Q: The target is the Tat pathway signal sequence domain protein from Caenispirillum salinarum.

Target sequence: MRCKHLLAPVALCGALGVCLPAQAEEPARPVTVELNKLETAGGDCRVTWVLNNASSHDYDRLKLDIVAFDANGVVAKRLGAEMGPLPAEATRVKLFDLAGLTCQGISRLLLNGVLTCETGADAGADACATVPGTASRAAVPFIQ

Starting minibinder: QDYSGKGKFRVISEFDNDGKEVAYVRDEDGNLLFRYADGKAYYDPDYTEEEREENEEEIEEAIDYIEKYALK

Predicted starting complex, target first:
Amino acid sequence: MRCKHLLAPVALCGALGVCLPAQAEEPARPVTVELNKLETAGGDCRVTWVLNNASSHDYDRLKLDIVAFDANGVVAKRLGAEMGPLPAEATRVKLFDLAGLTCQGISRLLLNGVLTCETGADAGADACATVPGTASRAAVPFIQ
Amino acid sequence: QDYSGKGKFRVISEFDNDGKEVAYVRDEDGNLLFRYADGKAYYDPDYTEEEREENEEEIEEAIDYIEKYALK
Repeated sequence: MRCKHLLAPVALCGALGVCLPAQAEEPARPVTVELNKLETAGGDCRVTWVLNNASSHDYDRLKLDIVAFDANGVVAKRLGAEMGPLPAEATRVKLFDLAGLTCQGISRLLLNGVLTCETGADAGADACATVPGTASRAAVPFIQ
Repeated sequence: QDYSGKGKFRVISEFDNDGKEVAYVRDEDGNLLFRYADGKAYYDPDYTEEEREENEEEIEEAIDYIEKYALK
């Protein structure tokens, strides 16, 4: 006997929390700094950084404290790297050459902190309250 | 795009063992042109006087950038 299913809907429209307004997902760190590439440049190492600003705030200055560790894991260099200006919702590429340090001589890079952060007049105080996120596409880690 | 934010020269600073910040200025090929600290430029020996004369305006702009931003 083939029963055609009764189309009695089981109304499971109980109090599902899915009717709450979806919270906008805010990035925990609206600025990201990607270690994109390391290239040998004579006795030096050329470092390519890709910066993404996912916020609505202009950064006039974003000077980073970056530490390079040598192949033995010992601190080899500490750098002041100005990444700004970095406009709202923009991506920028920065190249820096590390004096007297070959790319093979680097085991990792550390974002040690932010030396200077300045935003436009309309930016909230929170624009400089967080440290940028870090990522690496290179063979060398970029940690914090 | 201008990768240094100031024309054809790239600027980065380094902290020495005493914590003193020194700016390093390179060309687009990565050749060291000069270091800058304490209001004084220290030119690389391979950055010839002829090259410095040819790039006088760019050198002045780099020093202005260093004094206003890179070492502040």

A: All structures and outcomes here are computed rather than measured, with each design judged at its predicted interface.

Q: What does Y3I/V11I do to the binder?

A: The pair is predicted to be neutral. In a binder loop, Tyr3 has no stable target contact, whereas Ile3 rests against the target's Leu95. Neighboring Ser4 also gains contacts with the target's Leu95 and Phe96. On the binder's first strand, position 11 only grazes that phenylalanine as either valine or isoleucine. The additions bring no clear benefit, so the starting design remains the template, the best design so far.

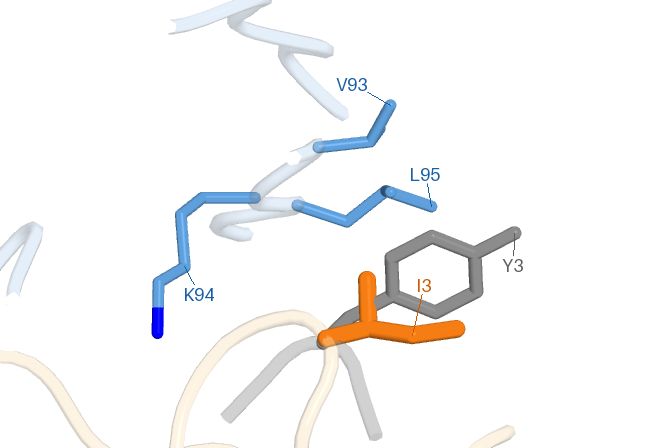
Y3I beside the target's Val93, Lys94 and Leu95, with the old side chain in gray, the new one in orange and target residues in blue. In every panel, a dashed line is a polar contact in that particular model; a bond that most other predictions lack is treated as absent in the text.

Q: What about E14T, on the first strand?

A: This swap is expected to hurt badly. The binder's Glu14 lies against the target's Lys77 and Leu79 and forms a salt bridge with the lysine. Threonine is shorter and uncharged, so it probably cannot fill that role, though the variant has no reliable placement from which to read new contacts.

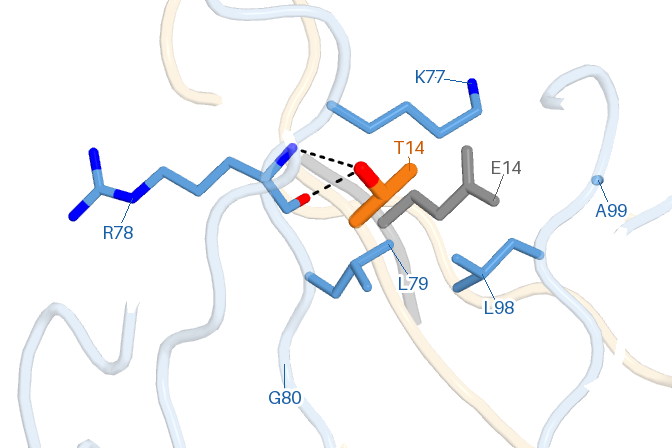
E14T with the target's Lys77, Leu79 and nearby residues.

Q: And L33V, on the third strand?

A: The modelled interface is about as good as before. Neither leucine nor the smaller valine holds a contact with the target. Elsewhere, the binder's Ile12 loses touch with the target's Ala81, and the backbone of binder Asp29 loses its hydrogen bond to target Arg46, at no evident cost. The template stays.

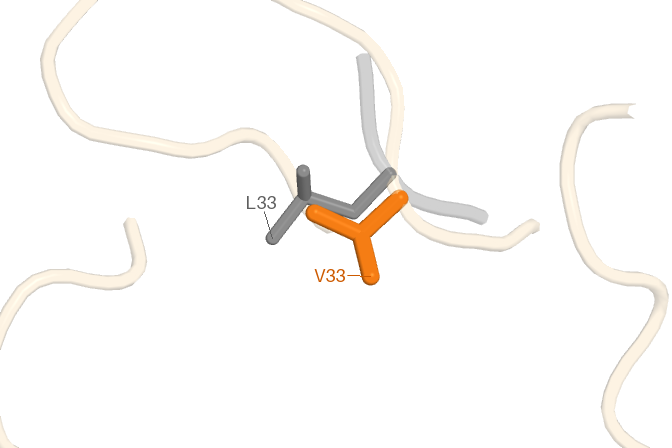
L33V, with no target residue close enough to be drawn.

Q: How does A70S, in the binder's helix, fare?

A: It is predicted to make little difference. Ala70 hydrogen-bonds through its backbone to the target's Lys63, while Ser70 only brushes that lysine. The backbone of binder Tyr69 picks up a bond to it instead, which may compensate. The swap is not kept.

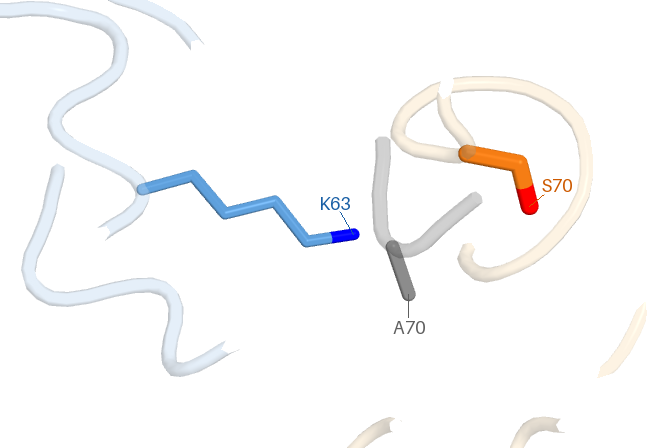
A70S near the target's Lys63, with the old binder laid onto the new pose.

Q: What happens with Q1W, at the binder's N-terminus?

A: Predicted binding is essentially unchanged. Gln1 has no lasting contact, whereas the large tryptophan ring settles against the target's Leu95. Binder Arg10 also gains a salt bridge to target Asp97, but the binder's Ile12 and Asp29 lose their contacts with the target's Ala81 and Arg46, respectively. Gains and losses may cancel, and the template stands.

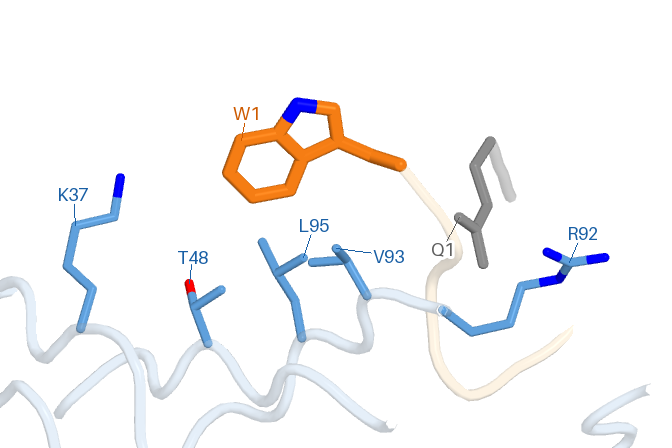
Q1W with target residues including Arg92, Val93 and Leu95.

Q: What does R10K/E14Q do on the first strand?

A: The variant is expected to be a weaker binder. Lys10, like the arginine it replaces, puts a positive charge near the target's Arg46, but it lacks the arginine's contact with target Leu95. Gln14 still touches the target's Leu79 and bonds to the backbone of its Ala99, yet has no charge to pair with its Lys77. The missing salt bridge is a plausible cause, consistent with E14T, although the two swaps cannot be separated.

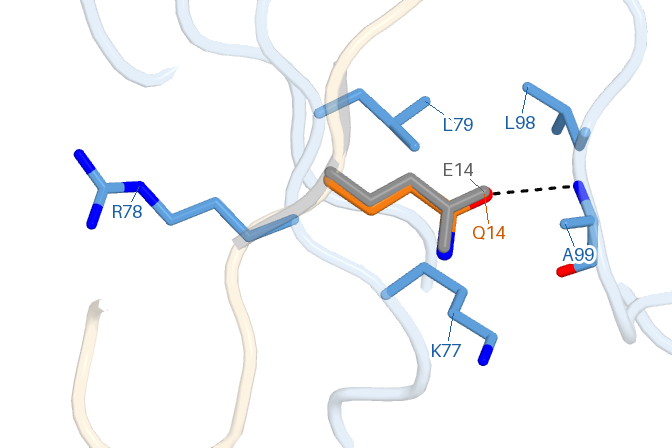
E14Q with the target's Lys77, Leu79 and Ala99.

Q: How about Y3I/I12N?

A: Together they are predicted to diminish binding. Position 3 has no settled contact before or after. Ile12, on the first strand, sits against a hydrophobic patch formed by the target's Leu79, Ala81 and Phe96. Asn12 keeps only the phenylalanine and adds a hydrogen bond to the backbone of target Asp97. Since Y3I was tolerated in another pairing, the likelier problem is a polar amide on that greasy surface.

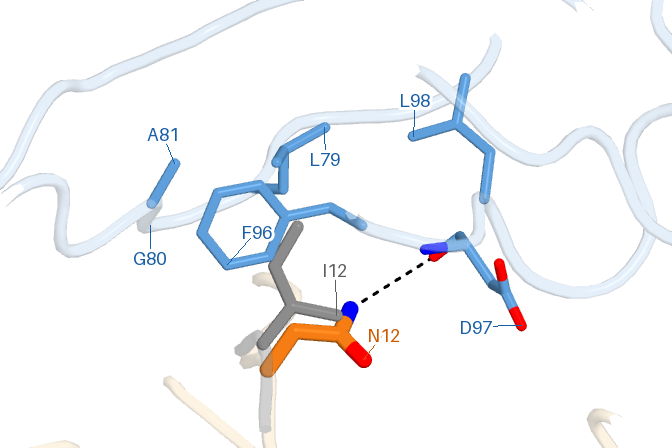
I12N with the target's Leu79, Ala81, Phe96 and Asp97.

Q: What is the outcome of E21D/D29Y?

A: The modelled interface deteriorates sharply. In the template, Glu21 on the second strand forms a salt bridge with the target's Lys63, and Asp29 in a loop bonds through its backbone to the target's Arg46. Aspartate at 21 keeps the charge but may be too short, while tyrosine at 29 may disturb the loop. The variant's position on the target is too uncertain to show contacts, and either swap could be responsible.

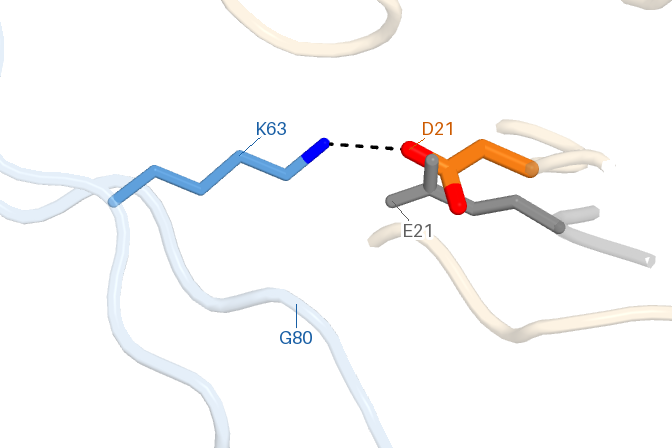
E21D with the target's Lys63 and Gly80.

Q: And A70Q, in the helix?

A: This swap is expected to help. Gln70 keeps alanine's backbone hydrogen bond to the target's Lys63, and its side chain adds one to the backbone of target Gly80. The benefit plausibly comes from a longer side chain reaching target surface that alanine and serine cannot. This variant becomes the template.

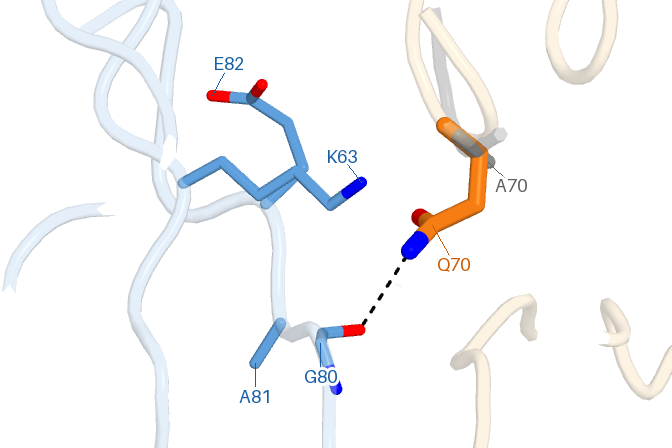
A70Q with the target's Lys63, Gly80, Ala81 and Glu82.

Q: What does I12S do to that template?

A: It is predicted to be strongly deleterious. Of isoleucine's partners on the target, Ser12 retains Phe96 but loses Leu79 and Ala81. Its neighbors loosen too: binder Arg10 leaves target Leu95, and binder Glu14 leaves target Leu79. A small polar side chain probably leaves the hydrophobic patch poorly covered. Ile12 stays.

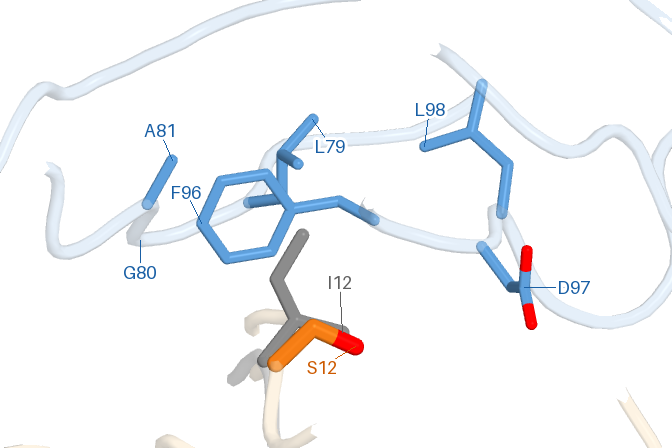
I12S with the target's Leu79, Ala81 and Phe96.

Q: How does Q1E fare?

A: No real change in binding is expected. Neither glutamine nor glutamate engages the target steadily from this end of the binder, so the added negative charge appears to have no partner. The template keeps Gln1.

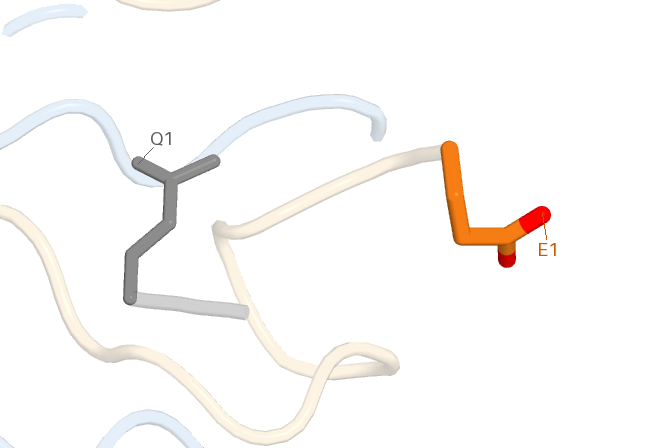
Q1E, with the old binder laid onto the new pose and no target residue near enough to be drawn.

Q: What about E14R?

A: The variant is expected to be a much weaker binder. It replaces the glutamate that pairs with the target's Lys77 with a positive side chain, which would tend to repel the lysine. The prediction settles on no dependable arrangement, so that clash is an inference. Together with the threonine and glutamine results, it suggests that binder position 14 needs a negative charge.

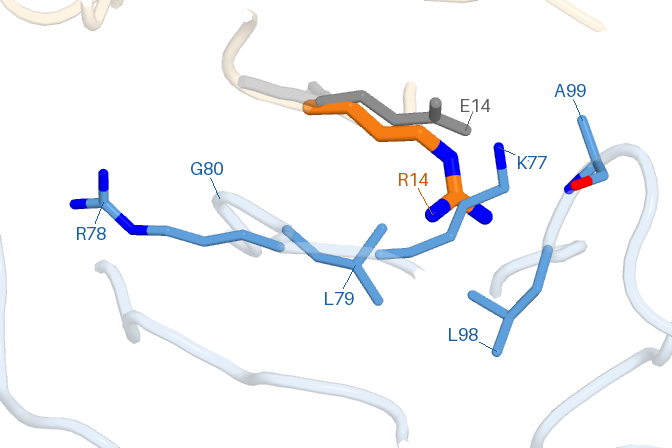
E14R near the target's Lys77 and Leu79, with the variant laid onto the earlier design's pose.

Q: And E21R, on the second strand?

A: Predicted binding drops steeply. Glu21 pairs with the target's Lys63, and arginine would bring like charges together there, although the complex is too poorly defined to give new contacts. This swap comes alone, so it shows that position 21 is sensitive in its own right. The template retains its glutamate.

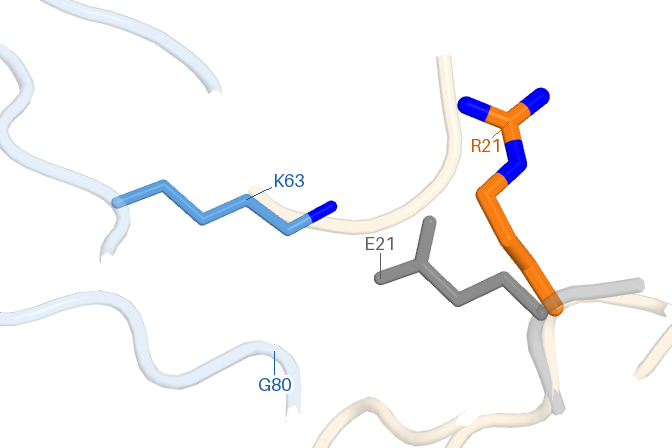
E21R near the target's Lys63 and Gly80, with the variant laid onto the earlier design's pose.

Q: What comes of S13A/E28Y?

A: The combination is predicted to be neutral. On the first strand, Ser13 bonds to the backbone of the target's Gly80 through both its own backbone and its hydroxyl. Ala13 keeps the backbone pairing, which may be the part that matters. In a binder loop, Glu28 only skims the target's Arg46, and Tyr28 finds no regular partner. Binder Arg26 gains a salt bridge to target Asp97, but with no net gain, neither swap is carried forward.

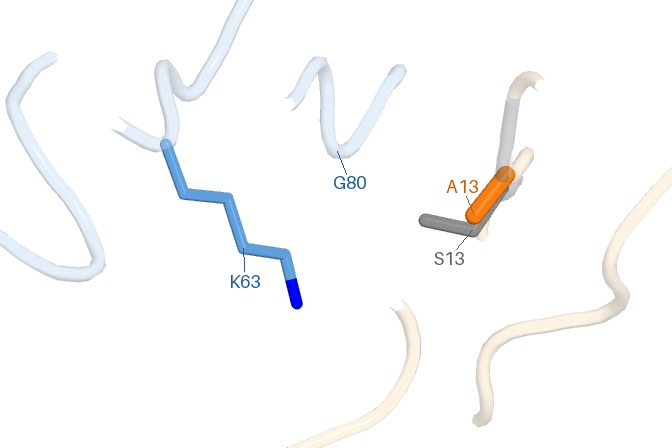
S13A with the target's Lys63 and Gly80.

Q: What does R35H, on the third strand, do?

A: It is predicted to boost binding. Neither arginine nor histidine makes a sustained contact with the target, and the only change elsewhere is that binder Arg26 loses a hydrogen bond to the backbone of target Asp97. The contacts do not explain the gain. His35 joins Gln70 in the template.

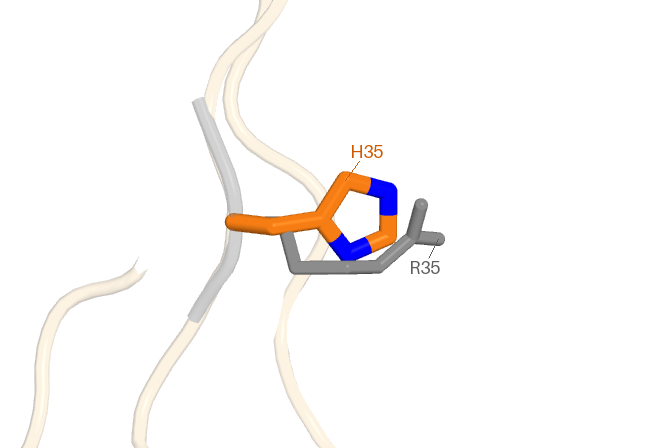
R35H, with no target residue within drawing distance.

Q: What happens with Q70A?

A: Returning to alanine is expected to hurt. The backbone bond to the target's Lys63 survives, but glutamine's side-chain bond to target Gly80 is gone. A new backbone bond from binder Lys72 to target Thr116 does not make up the difference. This mirrors A70Q and again suggests that a longer side chain is useful here. The template keeps Gln70.

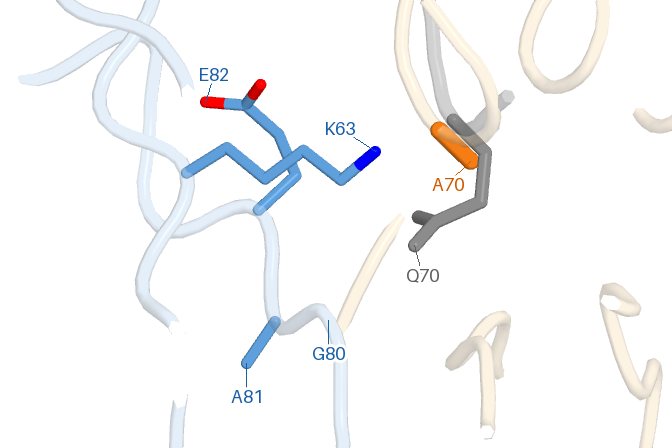
Q70A with the target's Lys63, Gly80, Ala81 and Glu82.

Q: And I12L/Q70L?

A: The modelled interface improves, and this variant becomes the template. Leu12 stays against the target's Ala81 and Phe96 but gives up its Leu79, so hydrophobic bulk seems to matter more than that particular contact. Leu70 cannot make glutamine's side-chain bond to target Gly80, but its backbone now bonds to the target's Arg61 as well as Lys63.

The binder's N-terminal loop also engages: Asp2 pairs backbone to backbone with target Leu95, and Tyr3 lies against target Arg46 and hydrogen-bonds to it. Because the swaps come together, neither can take the credit alone.

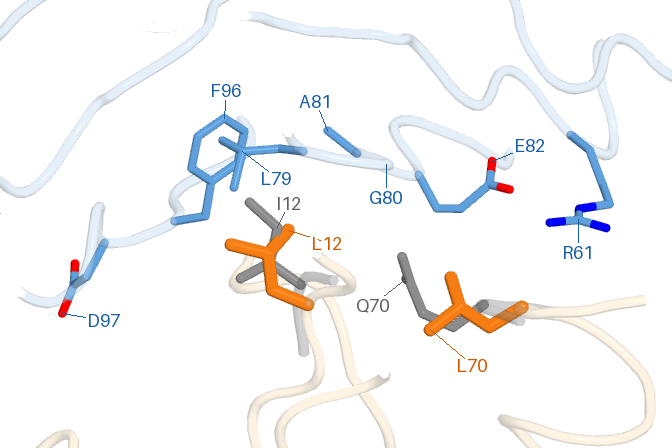
I12L/Q70L with target residues including Arg61, Leu79, Ala81 and Phe96.

Q: Which design is best overall?

A: That last template, which differs from the start by I12L/R35H/A70L. It is expected to be a much stronger binder than the starting design, and its interface is predicted with confidence.

Final sequence: QDYSGKGKFRVLSEFDNDGKEVAYVRDEDGNLLFHYADGKAYYDPDYTEEEREENEEEIEEAIDYIEKYLLK

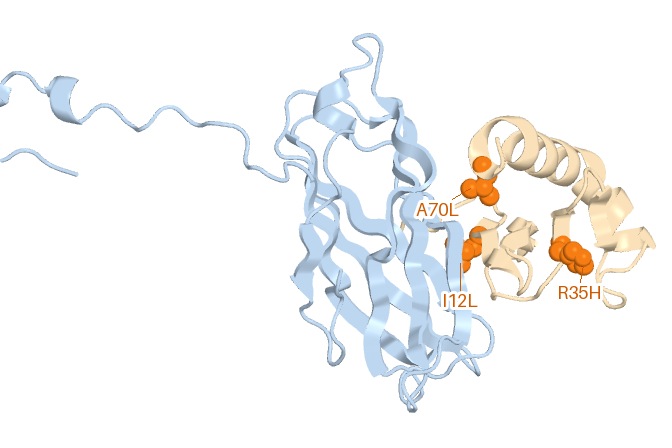
The whole final complex, with the target in pale blue, the binder in pale orange and the side chains that differ from the start as orange spheres.

Q: What does this target want from a binder?

A: The predictions favor a strand that pairs with the target's own, with the backbones of binder positions 13 and 15 bonding to the target's Gly80 and Arg78. Serine or alanine can serve at 13. Phe15 lies against the target's Arg78, Leu79 and Leu115, though no swap probes it. At binder position 12, they favor a bulky aliphatic side chain, isoleucine or leucine, over the target's Ala81 and Phe96.

They also favor glutamates at binder positions 14 and 21, facing the target's Lys77 and Lys63. In the helix, binder positions 69 and 70 offer backbone bonds to the target's Arg61 and Lys63. At 70, glutamine does better than alanine, and leucine works alongside Leu12. Histidine is preferred to arginine at 35, for no reason visible at the interface.

The predictions disfavor small or polar residues at binder position 12, loss of the negative charge at 14, and charge reversal at either 14 or 21. Even shortening Glu21 to aspartate is suspect. Extra contacts from the binder's N-terminus do not guarantee a gain, so the paired strand, the hydrophobic patch and the salt bridges to the target's lysines are the features to preserve first.